Q: What is the target, and where does the binder sit?

A: It is a YopX protein domain-containing protein from Mesorhizobium. The binder, an antibody Fv, covers a site made mostly of beta strands. All structures and binding effects here are computed, not measured.

Q: These are the starting sequences, numbered sequentially along each chain.

Target: MGERIIARHKARGDDGTIYDITEIQEFEEHRTVNGEWVRWDGFKRLELDGGGYLNWKGDDAFEIVSTGEIIRKIS

Antibody: VH: EVQLVESGGGLVQPKGSLKLSCAASGFTFSSYLMNWVRQAPGKGLEWVARILTKSNNYVTYYADSVKDRFTISRDDSQSMLYLQMNNLKTEDTAMYYCVRINGDYWGQGTSVTVSS VL: DIQMTQSPASLSASVGETVTITCRASGNIGHYLAWFQQKQGKSPQLLVYNAVILADGVPSRFSGSGSGTQYSLKINSLQPEDFGSYYCQHYYRFSLTFGGGTKLEIK

In silico complex, binder last:
């Protein structure tokens, strides 16, 4: 199982805190019995750069999984 | 919007054959690995087969229960996924679902009944 | 392959109640775990992935938890539309493996 960064976002909480967010693509790779490498993408996820997961809340907001706080995308 | 529409199910006798189709739309089909998952009446979900993309040489994987009898294939130019089912058994009776990647989208299913 | 043991197999609850469904893996699958909802007569739909992340459009009354080998799906304040079957699934490695399912019925 592997991961790659595909985007970065910023969001602002109600108290003005700025959050840095990394969008990650999960992928699987392995060698087949014929010796060929295969790789395929799985789910995407959002993480706070300080740790923790986010839920998408439409196009312009995120929800911090651990706290339930809604933060607004600014970039 | 992502849509997956299965067809080709029906009633078939044991040792018979049937080919299922799944028409995909609303996304770049050729960029996604695809699966078949089945559900026997009143039972849980069972993964059947997977096919990778062209960049991975269309490599396939099968559940042990269907290996050597079922063949998954795809036609990227037509955005179609297929399941050729040969030497059918009564335990293959199920609703068959077309499923993208790890299950982010599912079709509505097509029913296969294998009975004398 | 890693097996998934899901419990309970069935559960009766009333609208407004909170329920928890559990899933145990026979080996460490980290956070490569998903939950699916299947309403009567419909196809399954993704609810949760990475053990804790809600799929797009899923209400916040659903929450997933767990890591390693033990996982739970919690549904707060049940609504009429939440009744149906629930399945856990690991996507660790190149195949999909489902739990046996939990049928959630209205009391």
């Amino acid at each position: 199982m592997g991961e790659r960064i595909i985007a970065r976002h910023k969001a602002r909480g109600d108290d003005g805190t700025i959050y840095d967010i990394t969008e990650i693509q999960e992928f699987e790779e392995h060698r087949t019995v014929n010796g060929e490498w295969v790789r395929w993408d799985g789910f995407k996820r959002l993480e706070l750069d300080g740790g923790g997961y986010l839920n998408w809340k439409g196009d312009d907001a995120f929800e911090i999984v651990s706290t339930g706080e809604i933060i607004r995308k600014i970039s | 919007e992502v849509q997956l529409v299965e067809s080709g199910g029906g009633l078939v006798q044991p040792k018979g054959s049937l080919k299922l189709s799944c028409a995909a739309s609303g996304f770049t089909f050729s960029s996604y690995l695809m699966n078949w998952v089945r559900q026997a009446p009143g039972k849980g979900l069972e993964w059947v087969a997977r096919i990778l993309t062209k960049s991975n040489n269309y490599v396939t994987y099968y559940a042990d229960s269907v290996k050597d009898r079922f063949t998954i294939s795809r036609d990227d130019s037509q955005s179609m996924l297929y399941l050729q089912m040969n030497n059918l058994k009564t335990e293959d009776t199920a609703m068959y679902y077309c499923v993208r990647i790890n299950g982010d989208y599912w079709g509505q299913g097509t029913s296969v009944t294998v009975s004398s | 392959d890693i097996q998934m043991t899901q419990s309970p197999a069935s559960l009766s609850a009333s609208v407004g109640e909170t329920v928890t469904i559990t899933c145990r893996a026979s080996g460490n699958i980290g956070h490569y775990l998903a939950w699916f909802q299947q309403k009567q007569g419909k196809s399954p739909q993704l609810l949760v992935y990475n053990a804790v992340i809600l799929a797009d459009g899923v209400p916040s009354r659903f929450s997933g938890s767990g890591s390693g080998t033990q996982y739970s799906l919690k549904i707060n304040s049940l609504q009429p539309e939440d009744f149906g079957s629930y399945y856990c699934q690991h996507y660790y490695r190149f195949s999909l493996t489902f739990g046996g399912g939990t049928k959630l019925e209205i009391k």

What does the first trial, light H31R+D56L, do?

A: Antibody residues are labelled heavy or light; the rest belong to the target. Light H31 only grazes E26, and light D56 has no steady partner. Computed binding goes up, and both substitutions are kept. Light R31 brushes Y53, while light L56 rests against W56 and K57. Leucine plausibly suits the tryptophan ring and lysine's hydrocarbon stem, though either substitution could be responsible.

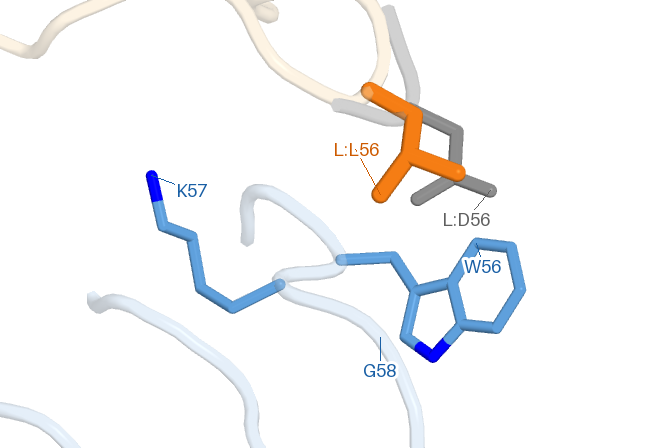
Light D56L beside W56, K57 and G58, with the old side chain gray, the new one orange and target residues blue. Only one of the repeated predictions is pictured each time, with dashes for its possible hydrogen bonds; the text counts only contacts that most of the models share.

Q: What about heavy D104W?

A: Heavy D104, in CDR-H3, lightly touches F43. Computed binding goes down sharply against the best design so far, so the aspartate stays. No reliable pose emerges, leaving the cause uncertain; tryptophan may be too bulky here.

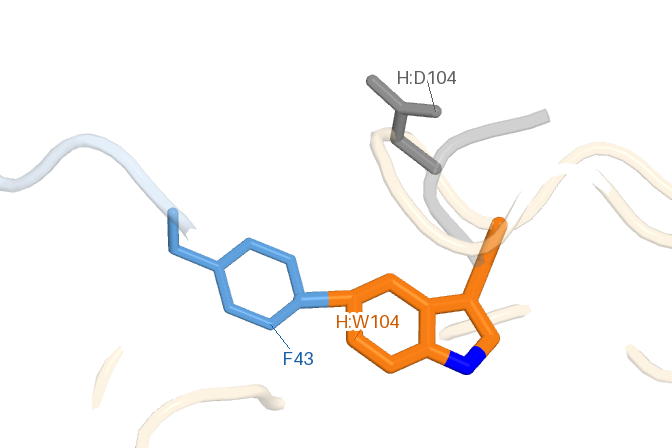
Heavy D104W near target F43.

Q: And heavy N102F+D104L?

A: Heavy N102 lies against F43, which heavy D104 skims. Again computed binding goes far down, with no dependable pose, and the pair is dropped. This trial and the previous one both remove the aspartate, hinting that it supports the loop, although the phenylalanine may also hurt.

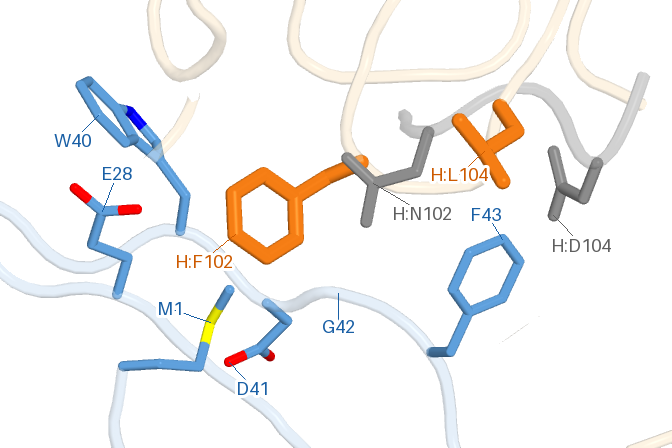
Heavy N102F+D104L with target W40, D41, G42 and F43.

Q: What happens with light N50Y?

A: Light N50, in CDR-L2, hydrogen-bonds to E26. With tyrosine, computed binding goes up, and the substitution is carried forward. The ring lies against R45 and Y53. Aromatic rings pair well with arginine and with each other, which probably outweighs the lost bond.

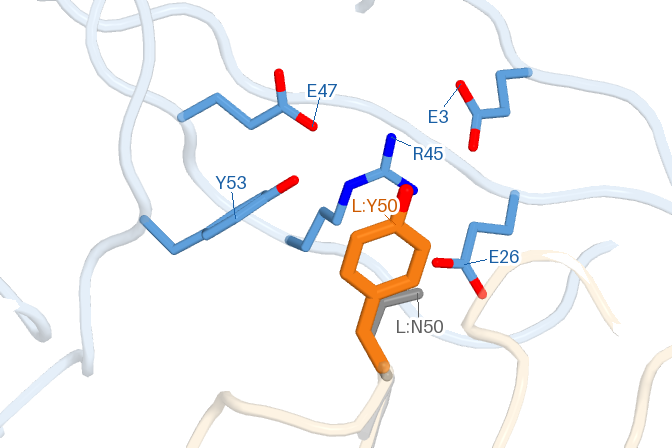
Light N50Y among target E26, R45 and Y53.

Q: How does heavy N56Y + light L54Q fare?

A: Heavy N56 contacts V38 and R39 and hydrogen-bonds to the R39 backbone. Light L54 touches N55 and bonds to it through its own backbone. Computed binding goes down steeply, and neither substitution is kept. Light Q54 preserves the N55 contacts, but heavy Y56 keeps only the packing. Losing the R39 bond may matter, though the pair leaves that unproven.

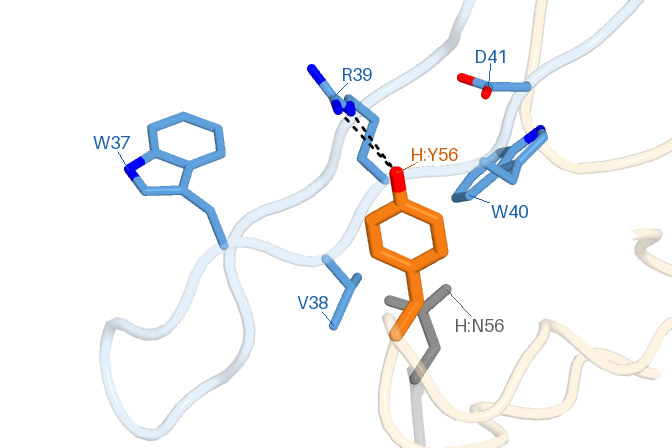
Heavy N56Y beside target V38 and R39.

Q: What comes of heavy R50A+I101N?

A: Heavy R50 just reaches W40, and heavy I101 grazes D41 and G42. Computed binding goes up, making this the best design so far. Heavy A50 has no steady contact, while heavy N101 hydrogen-bonds to the D41 backbone. Elsewhere, light Y49 gains a bond to the K44 backbone, and heavy Y61 loses its packing against H30 and W40. The new bonds may help, as may removing a bulky charged side chain; the effects cannot be separated.

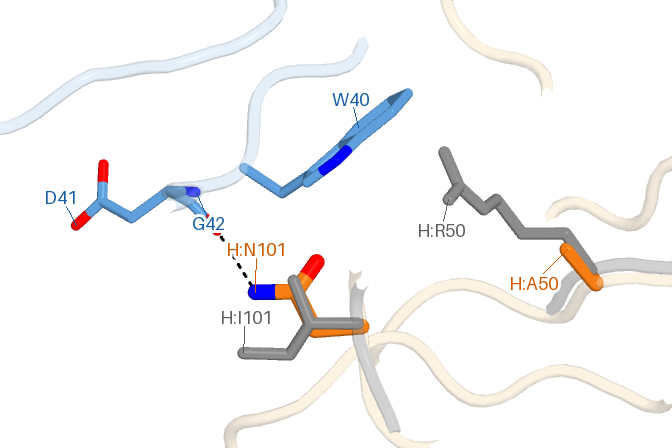
Heavy R50A+I101N near target W40, D41 and G42.

Q: And heavy L33I + light Y50N?

A: Heavy L33 sits against W40, and light Y50 against R45 and Y53. This pair sends computed binding far down and is discarded. Heavy I33 still meets W40, light N50 returns to E26, and heavy N101 loses its D41 bond. Undoing the earlier tyrosine gain probably contributes, while the isoleucine's share is unknown.

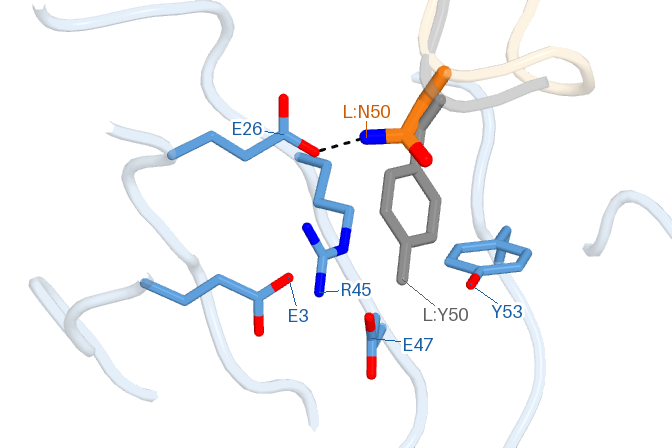
Light Y50N with target E26, R45 and Y53.

Q: What does light R93V do?

A: Light R93, in CDR-L3, has only a glancing contact with E28. Computed binding holds about level, so the arginine stays. Valine grazes E28 too, suggesting that this position contributes little despite the opposite charges.

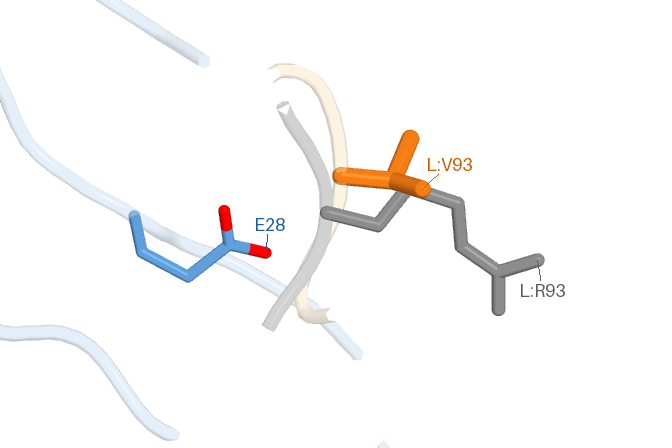
Light R93V near target E28.

Q: And next door, light F94Y?

A: Light F94 rests on E28 and W40. Computed binding is essentially unchanged, and phenylalanine is retained. Tyrosine packs against W40 but no longer E28, so the ring contact with W40 may be what counts.

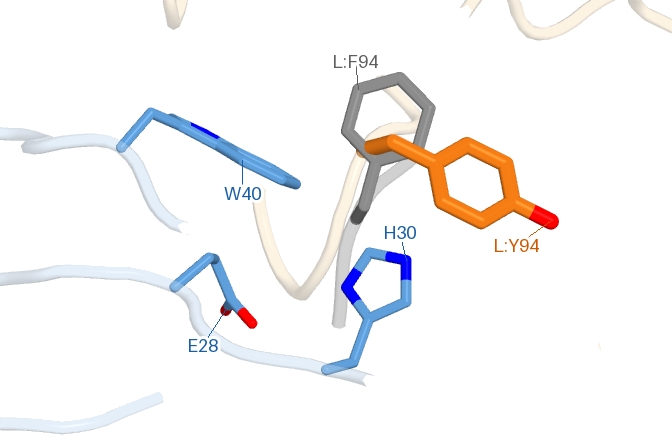
Light F94Y beside target E28, H30 and W40.

Q: What about light V52N+F94Q?

A: Light V52 leans on Y53, and light F94 on E28 and W40. Computed binding goes down, so both are set aside. Light N52 only skims Y53, N55 and V65, while light Q94 contacts E28, H30 and W40. Hydrogen bonds to Y53 and the D41 and K44 backbones disappear elsewhere. Polar amides may cover these aromatic patches poorly, but neither substitution is isolated.

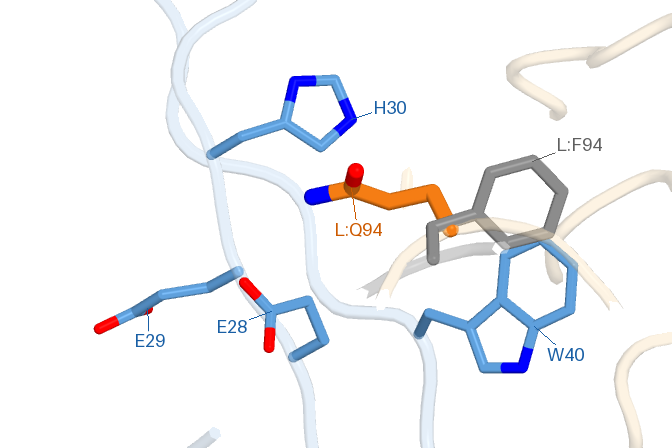
Light F94Q with target E28, H30 and W40.

Q: How does light Y49P turn out?

A: Light Y49, a framework residue, lies against F43 and hydrogen-bonds to the K44 backbone. Proline takes computed binding down and is not kept. It still touches F43 but cannot make that bond, and it may also distort the approach to CDR-L2.

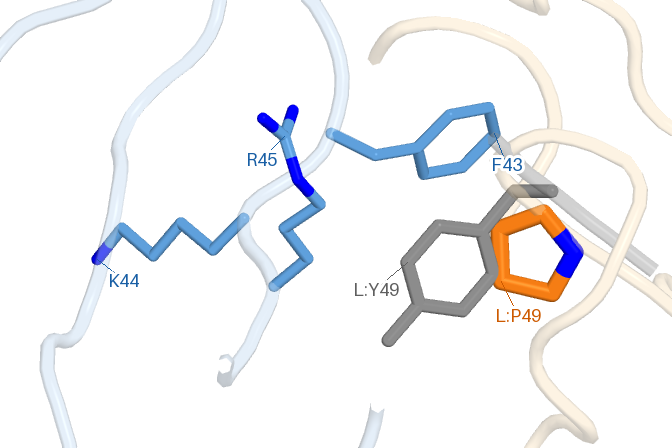
Light Y49P beside target F43, K44 and R45.

Q: What happens with light Y50V?

A: Light Y50 spans R45 and Y53. Computed binding goes down, leaving the best design so far in place. Valine reaches only R45, and the bonds from light Y32 to E3 and light Y49 to K44 are lost. A small hydrophobic group seems unable to replace the ring.

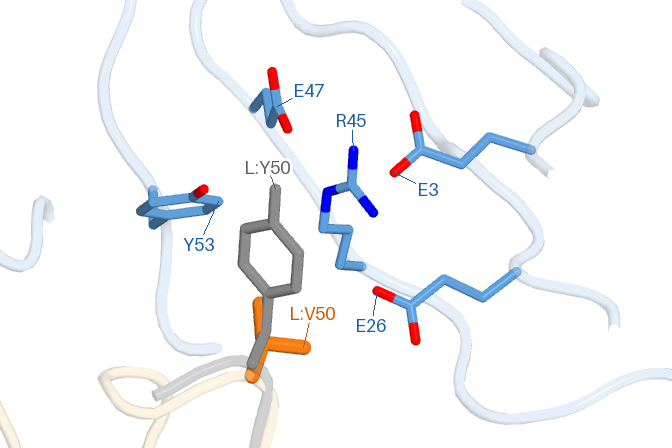
Light Y50V near target E3, R45 and Y53.

Q: And light L54F?

A: Light L54 contacts N55, and its backbone bonds to that residue. With phenylalanine, computed binding goes down, so leucine remains. The N55 interactions persist, and local contacts do not explain the decline. Light S60 loses its bond to E63, perhaps reflecting a small shift.

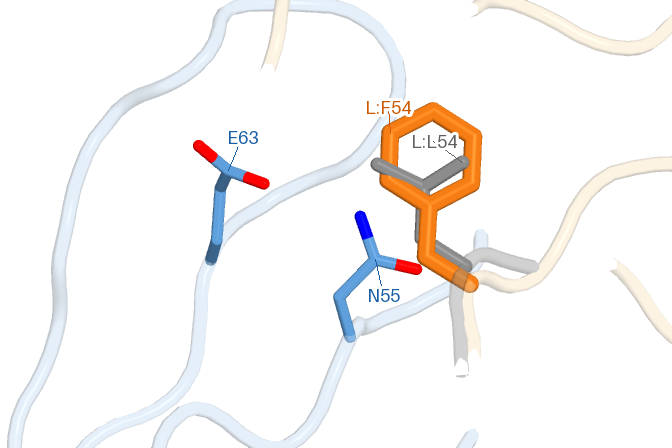
Light L54F with target N55 and E63.

Q: What does light V52A do?

A: Light V52 sits against Y53. Computed binding goes down, and valine stays. Alanine merely brushes N55 and V65, while the bonds from light R31 to Y53 and heavy N101 to D41 vanish. Valine's branched, nonpolar shape probably helps seat Y53, which also fits the asparagine trial.

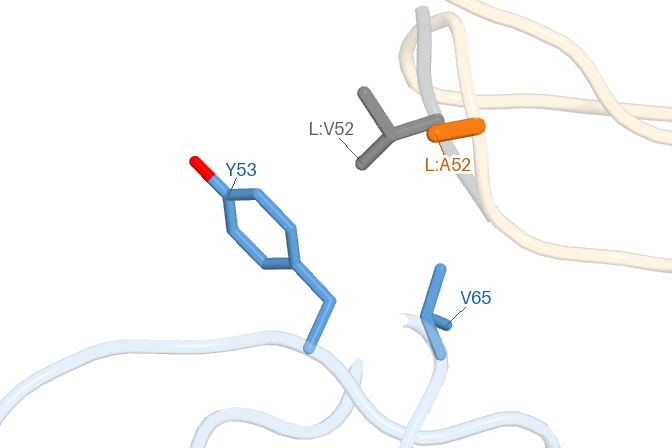
Light V52A near target Y53 and V65.

Q: How about light Y50S+F94L?

A: Light Y50 covers R45 and Y53, and light F94 meets E28 and W40. Together the substitutions bring computed binding down, and neither is adopted. Light S50 hydrogen-bonds to E26, as light Y91 now does, and light L94 keeps the W40 contact. Bonding to E26 again looks like a poor trade for the tyrosine's packing, though the leucine may share the cost.

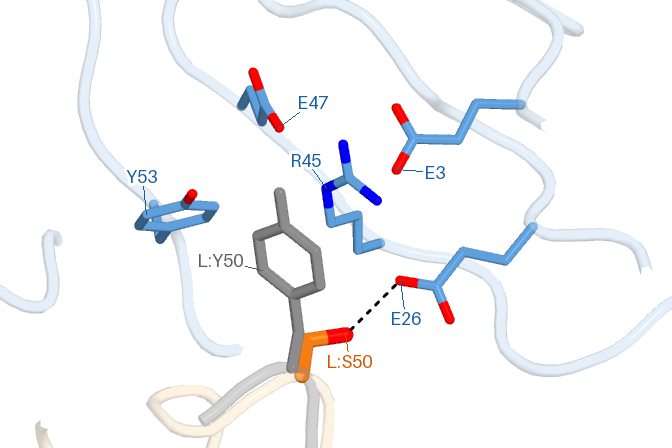
Light Y50S among target E26, R45 and Y53.

Q: And heavy L52R + light I53S?

A: Heavy L52 nestles against V38 and W40, and light I53 against R45. Computed binding goes down by a large margin, and the pair is rejected. There is no trustworthy pose to read contacts from. Placing a charge on a hydrophobic patch, losing the packing against R45, or both could be responsible.

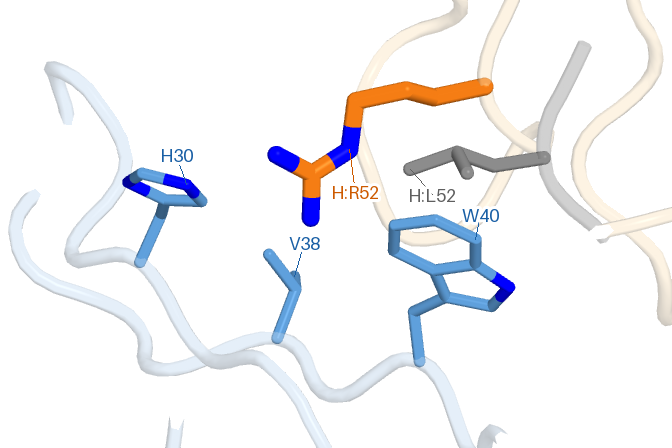
Heavy L52R beside target H30, V38 and W40.

Q: Which design is best overall?

A: The one with heavy R50A+I101N and light H31R+N50Y+D56L. Its computed binding is far above that of the starting antibody, and its interface is predicted with confidence.

Final sequence: VH: EVQLVESGGGLVQPKGSLKLSCAASGFTFSSYLMNWVRQAPGKGLEWVAAILTKSNNYVTYYADSVKDRFTISRDDSQSMLYLQMNNLKTEDTAMYYCVRNNGDYWGQGTSVTVSS VL: DIQMTQSPASLSASVGETVTITCRASGNIGRYLAWFQQKQGKSPQLLVYYAVILALGVPSRFSGSGSGTQYSLKINSLQPEDFGSYYCQHYYRFSLTFGGGTKLEIK

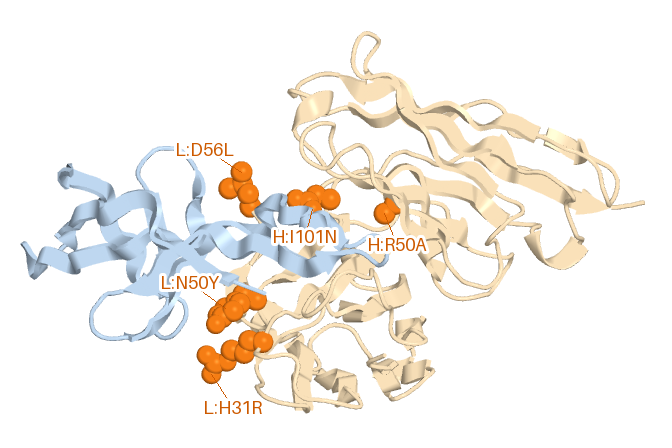
The whole final complex, with the target pale blue, the antibody pale orange and side chains that differ from the start as orange spheres.

Q: So what does this target want from a binder?

A: The predictions favor nonpolar and aromatic cover for its exposed strands. The clearest evidence, from single substitutions, supports tyrosine at light 50 against R45 and Y53, valine at light 52 against Y53, tyrosine at light 49 by F43 and K44, and leucine over phenylalanine at light 54. At light 94, phenylalanine and tyrosine serve about equally against W40.

Paired substitutions give more tentative support to leucine at light 56 by W56 and K57, leucine at heavy 52 by V38 and W40, and asparagines at heavy 56 and heavy 101 that bond to the target backbone.

The predictions argue against shrinking light Y50 or light V52, putting proline at light 49, or replacing heavy D104 with a large hydrophobic residue, even though that aspartate hardly touches the target.